Designing a Minibinder for a Plasmodium SNARE Protein

The target was a SNARE protein from Plasmodium, possibly a single domain of it, belonging to a family known for driving membrane fusion. Its site was a long, mostly helical surface where nonpolar side chains lay among charged and polar ones.

Target sequence: MIEEENNTVHMEELERLVKNLPNQFNEKSSKCNNNLTSNISQEFYDEKKRAVTDILNKEKKKAYDDIENIKNYVLKNINIINEKNEGIRKQTDILNNERKQNLTCIINLENKIEIIKRMIM

The starting binder had 93 residues, forming two helices joined by a loop: KKIEEAEEELYEIAKKLKKILKRLKKLAEMIEEFAKKFREKVLSSPNPDPEDIKEEISGIRKFIRRPIESNKKLLIAVADKLEYFDEKTKEVV

In silico complex, binder last:
Amino acid sequence: MIEEENNTVHMEELERLVKNLPNQFNEKSSKCNNNLTSNISQEFYDEKKRAVTDILNKEKKKAYDDIENIKNYVLKNINIINEKNEGIRKQTDILNNERKQNLTCIINLENKIEIIKRMIM
Amino acid sequence: KKIEEAEEELYEIAKKLKKILKRLKKLAEMIEEFAKKFREKVLSSPNPDPEDIKEEISGIRKFIRRPIESNKKLLIAVADKLEYFDEKTKEVV
């Protein structure tokens, strides 16, 4: 009960965080160009961009790996439930067959009792 | 006692597991959306600094981790229920 409420709070906190991030930013037209340092700055900028991308991908992978592990445990437990349901179904079939046999025996006994009743004058 | 009561209990446990699975799917979608928006924010920066990004991610890491851990706790509770059910039905059968 309390843990379900905590889950709801934490899921909503992340949802709000995602929604509050700006969707996009208009790139300022870089009108200040015409410089040779621009080529050197581009190389440094590309290296920094690659480093940032690597950091972000690493953090995303960590989160996905944890989610995948939890997902696998959920599926394992669902498979356990499926196996238990199959066992219950087999037991139910056995009991139903026994019930049918008992009913047949009862009917046969009732017929025999009726025959005996007719023999009594 | 009743096979019907056992089936109902298993159904309720499976229902909780499916709910956790649904939440995990939504969680993965939110993390993907966060990563996308955060990347766009960084790309709009005139001089992205990997150390500044590390610090910012460190500040928000808890908001990513908390729902993951909460779903794990819910799963553990459901797994404990399934184990207890197994002990109870062995006694009957």

All structures and changes in binding described here were computed by a model, not measured. Each mutant was made from the best design so far and compared with it. Mutated residues belong to the binder, and the residues they touched belong to the target.

1. Ser44, at the end of the first helix and without a steady target contact, was changed to Lys. Predicted binding was essentially unchanged. The lysine only grazed Asn23 and Phe25, probably too lightly to matter.

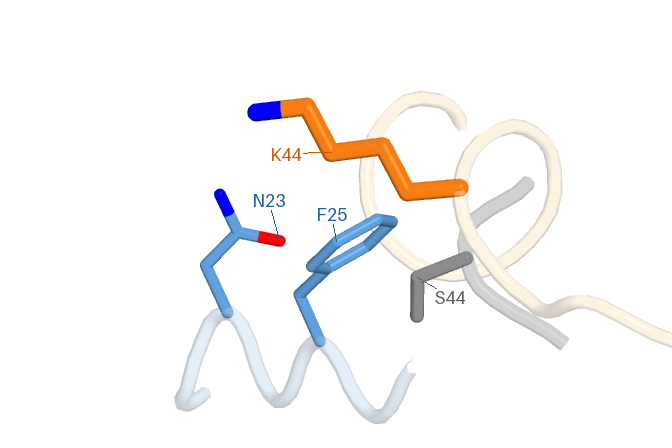
Ser44 to Lys near target Asn23 and Phe25, with the old side chain in gray, the new one in orange and target residues in blue. Only one of the repeated predictions is pictured each time, with dashes for its possible hydrogen bonds; a bond that most other predictions lack is treated as absent in the text.

2. Glu7, early in the first helix, rested on Ile88 and was replaced by Val. The calculation rated the two about equally. Valine kept the contact, suggesting that the glutamate's charge contributed little.

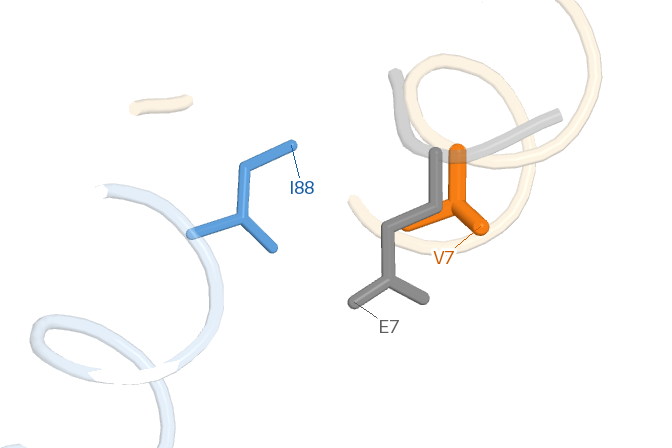
Glu7 to Val, with target Ile88.

3. This mutant combined Leu27 to Ser in the first helix with Asp86 to Phe in the second. Leu27 had packed against Met11 and Ile67, while Asp86 had lain against Lys84 in a salt bridge. The pair was predicted to weaken binding severely, and no reliable pose emerged. Losing either the nonpolar packing or the charge pair could have been responsible.

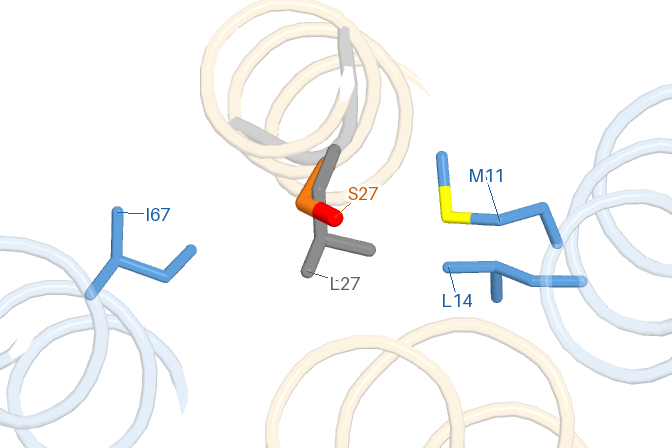
Leu27 to Ser, overlaid on the earlier pose, with target Met11, Leu14 and Ile67.

4. Leu21 to Arg and Lys26 to Gln both altered the first helix. Leu21 had leaned on Lys71, and Lys26 had touched Met11 and paired with Glu15. The mutant was a far poorer predicted binder, and the model could not place it with confidence. Arginine may have brought positive charge too near Lys71, and glutamine could not form a salt bridge, but their effects were not separated.

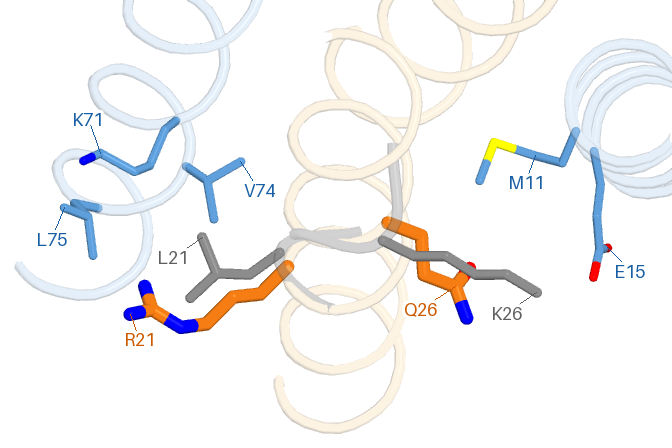
Leu21 to Arg and Lys26 to Gln, overlaid on the earlier pose, with target Met11, Glu15, Lys71, Val74 and Leu75.

5. Met30, which packed from the first helix against Met11, Leu14 and Glu15, became Tyr. The mutation made no clear difference in silico. Tyrosine kept all three contacts and hydrogen-bonded to Glu15, a gain perhaps offset by losses elsewhere, including the packing of binder Lys26 on Met11.

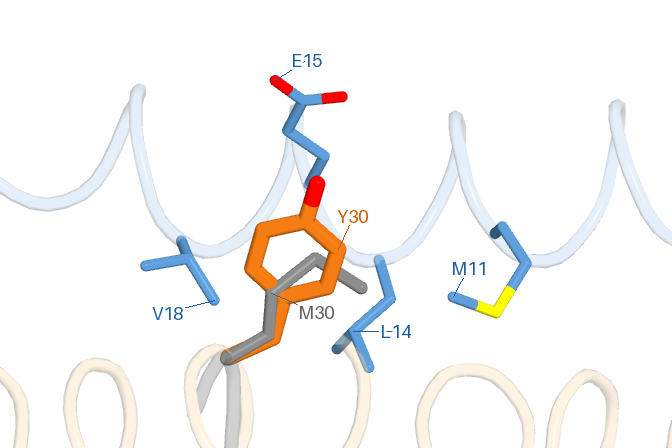
Met30 to Tyr, with target Met11, Leu14, Glu15 and Val18.

6. Ser44, which had no steady partner, was next changed to Phe. Predicted binding stayed level. The ring merely brushed Phe25. Like the lysine before it, it seemed to lie too far toward the edge of the interface to contribute.

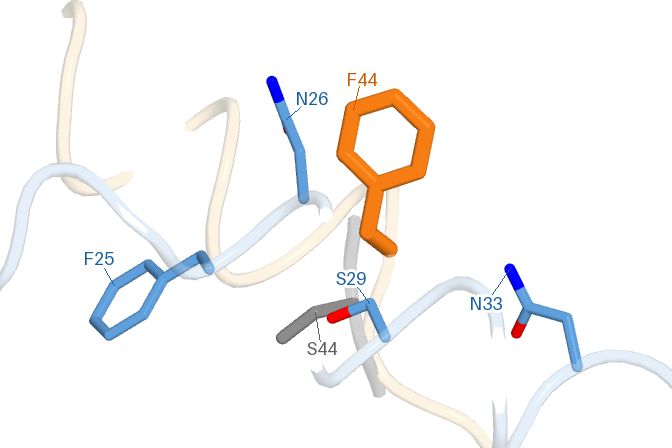
Ser44 to Phe, with target Phe25, Asn26, Ser29 and Asn33.

7. The second helix received Arg61 to His and Pro67 to Met. Arg61 had formed a salt bridge with Glu59, and Pro67 had nestled against His10, Met11 and Leu14. The calculation strongly disfavored this mutant and gave no dependable pose. A shorter, largely neutral histidine might have lost the salt bridge, or methionine might have crowded the space that fitted a compact proline.

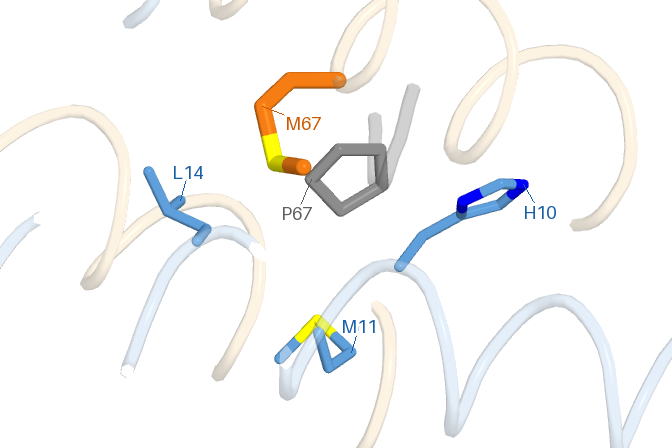
Pro67 to Met, overlaid on the earlier pose, with target His10, Met11 and Leu14.

8. Ala14, in the first helix, touched Ile81 and was mutated to Lys. This was predicted to strengthen binding, and the mutant became the best design so far. Lysine still packed on Ile81 and also hydrogen-bonded to Asn82. Its hydrocarbon stem and amino tip probably suited this pairing of nonpolar and polar neighbors.

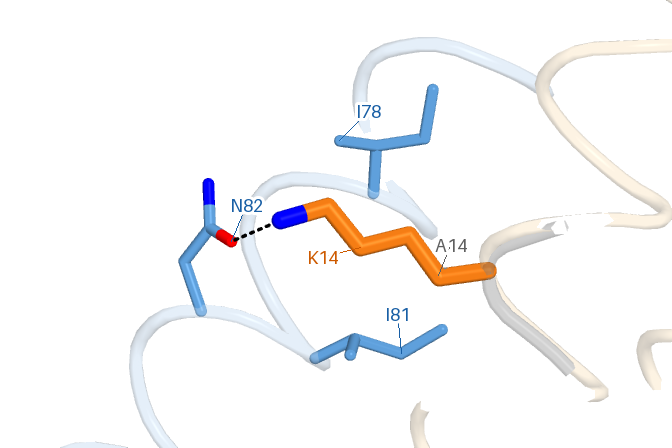
Ala14 to Lys, with target Ile78, Ile81 and Asn82.

9. Pro48, a loop residue resting on Tyr45, was replaced by Leu. The mutant outperformed the best design so far in silico and was carried forward with Lys14. Leucine only skimmed the target's Phe44 and Lys48, so its own contacts did not explain the gain. Removing proline may have let the loop resettle, since binder Val42 now packed on target Lys48 and formed a backbone hydrogen bond with it.

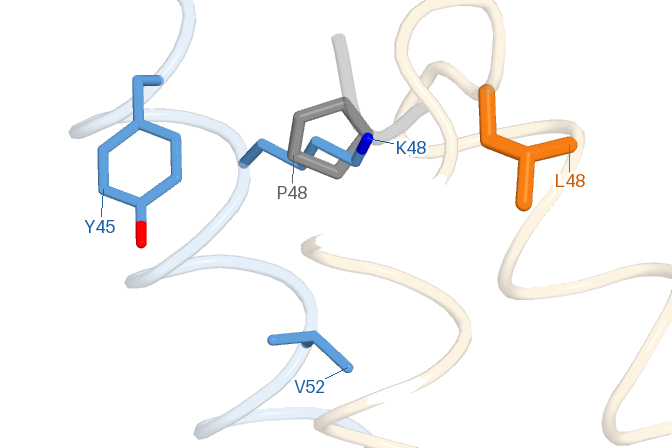
Pro48 to Leu, with target Tyr45, Lys48 and Val52.

10. Glu32, in the first helix, paired with Lys60 and hydrogen-bonded to Tyr64; it was shortened to Asp. Computed binding hardly moved. Aspartate kept the salt bridge but lost the hydrogen bond, which appeared dispensable.

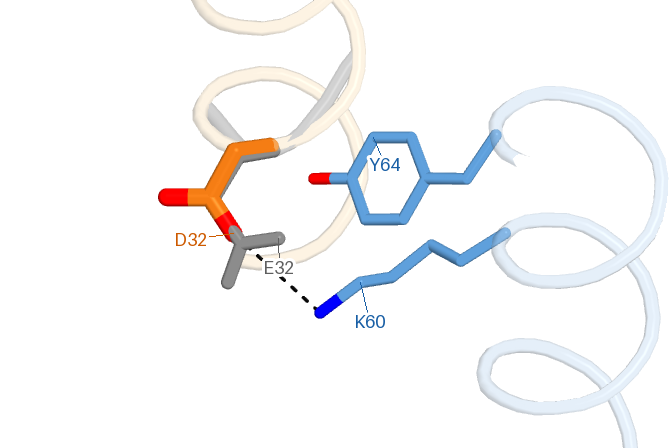
Glu32 to Asp, with target Lys60 and Tyr64.

11. Ser45 to Phe in the loop accompanied Gly59 to Gln in the second helix. Ser45 had made a backbone hydrogen bond with target Lys48, whereas Gly59 had no steady contact. The mutant was predicted to bind worse. Phenylalanine packed on Phe25 and Ser29 but gave up that bond, and glutamine found no partner. Binder Lys37 also lost its hold on target Val18 and Leu21, so the new packing may have come at the expense of the existing fit.

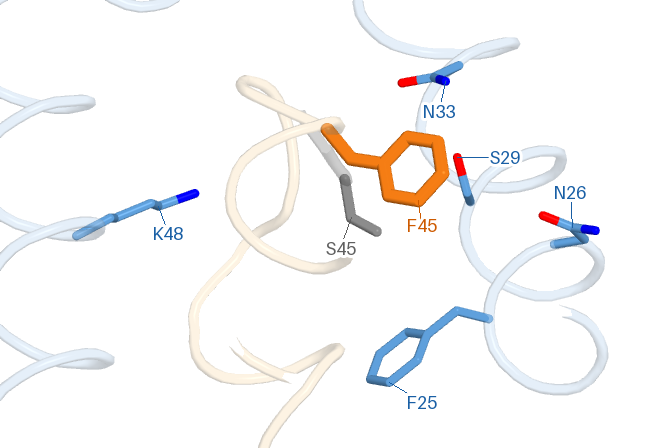
Ser45 to Phe, with target Phe25, Asn26, Ser29, Asn33 and Lys48.

12. Val42 to Ile in the first helix was combined with Phe63 to Gln in the second. Val42 had packed on target Lys48 and Val52, with a backbone hydrogen bond to the former, and Phe63 had covered Glu13 and Leu17. The result was a poorer predicted binder. Isoleucine retained only Val52 and glutamine only Leu17, so either loss could have mattered.

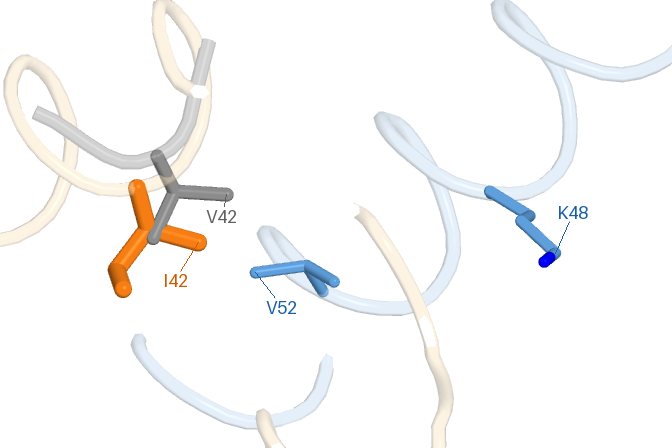
Val42 to Ile, with target Lys48 and Val52.

13. Asn71, which hydrogen-bonded from the second helix to Asn7, was lengthened to Gln. The calculation showed no clear preference. Glutamine made the same bond, so either amide apparently served.

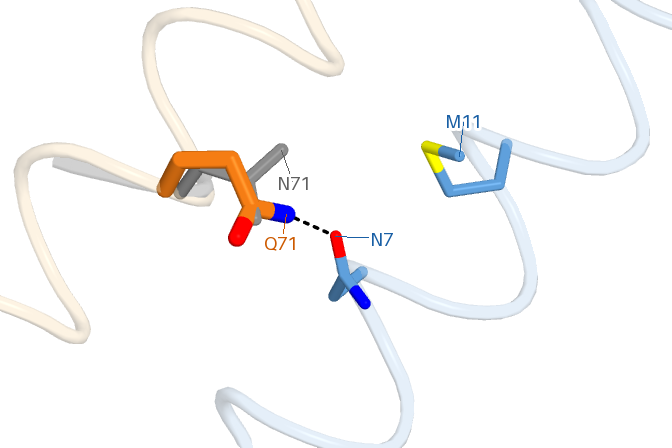
Asn71 to Gln, with target Asn7 and Met11.

14. Phe38, late in the first helix, packed on Leu56 and was changed to Val. This mutation was predicted to weaken binding. Valine no longer reached Leu56 and made only glancing contact with target Leu21. The smaller side chain probably left a nonpolar space underfilled.

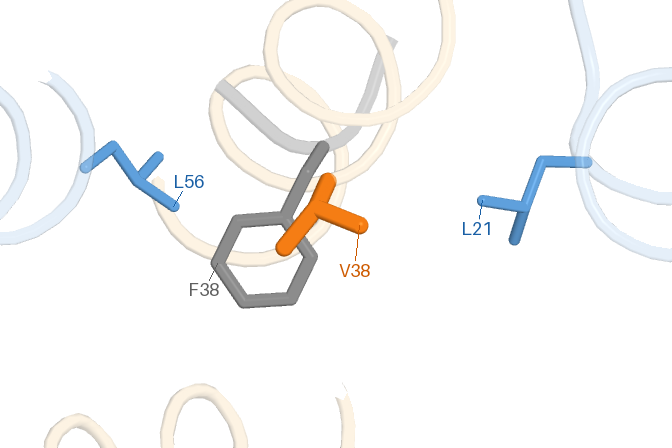
Phe38 to Val, with target Leu21 and Leu56.

15. Ile3, near the binder's N terminus, lightly touched Ile88 and Thr92 and became Thr. The two designs performed alike in silico. Threonine settled against Ile88, but this peripheral contact seemed to count for little.

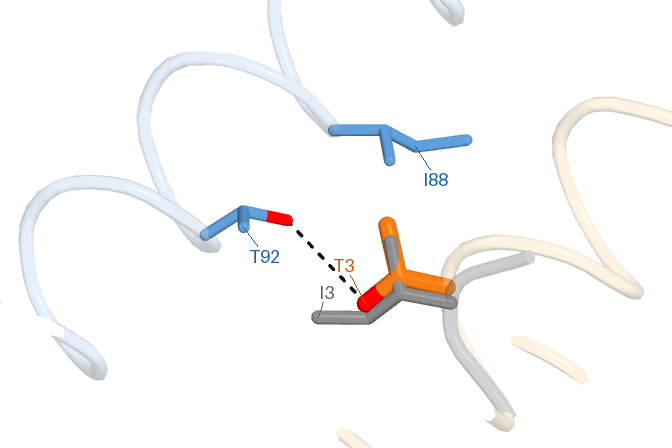
Ile3 to Thr, with target Ile88 and Thr92.

16. Ile57 to Tyr and Leu74 to Tyr both lay in the second helix. Ile57 had packed on Ile55 and Glu59, and Leu74 on Glu3, Glu4 and Asn7. The calculation favored the mutant, which became the best design so far. Both tyrosines preserved those contacts, and Tyr74 also reached Met1 and hydrogen-bonded to Glu4. A broad ring with a hydroxyl plausibly suited these partly polar surfaces, although neither mutation was tested alone.

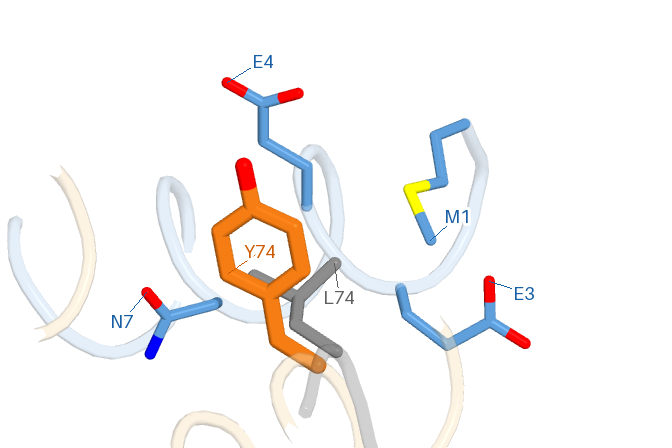
Leu74 to Tyr, with target Met1, Glu3, Glu4 and Asn7.

17. Arg23, in the first helix, hydrogen-bonded to Asn7 and Thr8 and packed on the latter; it was replaced by Asn. Predicted binding remained about the same. Asparagine traded these contacts for packing on Met11, while a new hydrogen bond from binder Asn71 to Asn7 may have compensated.

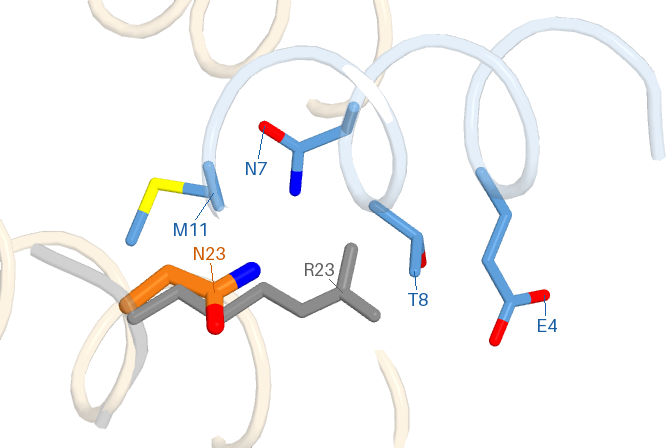
Arg23 to Asn, with target Glu4, Asn7, Thr8 and Met11.

18. Asn47, a loop residue that by then had no steady target contact, was mutated to Gly. The effect on computed binding was negligible. Glycine found no partner either, suggesting that this side chain was not needed.

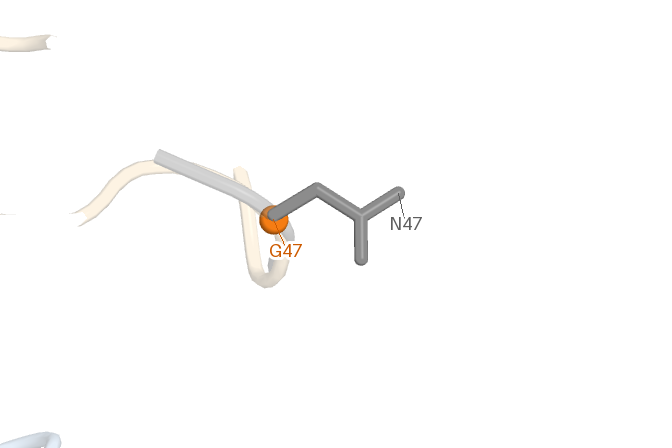
Asn47 to Gly, with no target residue close enough to be drawn.

19. Ile3 to Pro and Ala35 to Asn were made together in the first helix. Ile3 had grazed Ile88, Thr92 and Leu95, and Ala35 had packed on Leu56 and Lys60. The mutant underperformed in silico. Its pose shifted, with proline still brushing Ile88 and Thr92 and asparagine keeping only Lys60. The larger, polar asparagine may have fitted poorly beside Leu56, or proline may have disturbed the start of the helix.

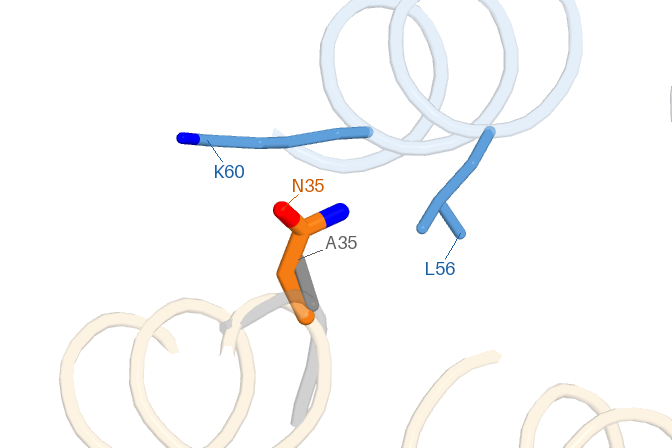
Ala35 to Asn, with the old binder overlaid on the new pose, beside target Leu56 and Lys60.

The best design overall was mutant 16, carrying Ala14 to Lys, Pro48 to Leu, Ile57 to Tyr and Leu74 to Tyr. It was predicted to bind far better than the starting design, with a confidently modelled interface.

Final sequence: KKIEEAEEELYEIKKKLKKILKRLKKLAEMIEEFAKKFREKVLSSPNLDPEDIKEEYSGIRKFIRRPIESNKKYLIAVADKLEYFDEKTKEVV

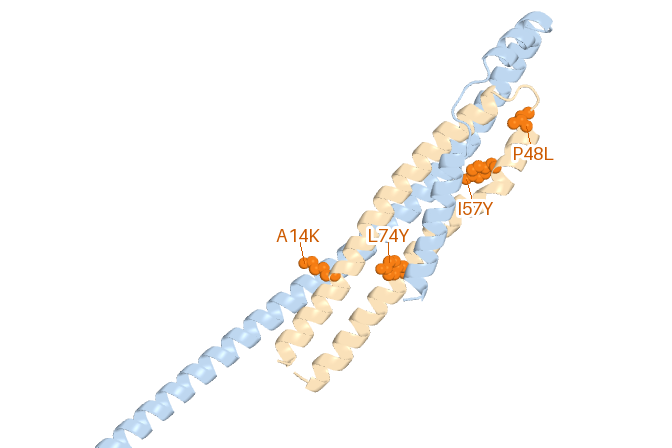
The final complex, with the target in pale blue, the binder in pale orange and side chains that differ from the start as orange spheres.

The predictions favored an extended nonpolar interface. Binder Leu27, Met30 and Pro67 gathered around target Met11, while binder Leu17, Leu21 and Leu24 lined the target stretch from Ile67 to Ile78. Binder position 38 appeared to need a large hydrophobic side chain against target Leu56. Where the surface was more polar, the calculation favored side chains able both to pack and to hydrogen-bond: Lys14 beside target Ile81 and Asn82, and tyrosines at 57 and 74, tested as a pair. It also preferred Leu to Pro at loop position 48. Binder positions 3, 7, 23, 30, 32, 44, 47 and 71 tolerated the single substitutions tried.

The predictions argued against shrinking Phe38 and, with less certainty because the mutations came in pairs, against putting polar residues at binder positions 21, 27, 35 and 63 or enlarging Val42, Ser45 or Pro67. With the same caution, they favored keeping the salt bridges from binder Lys26, Arg61 and Asp86 to target Glu15, Glu59 and Lys84, respectively.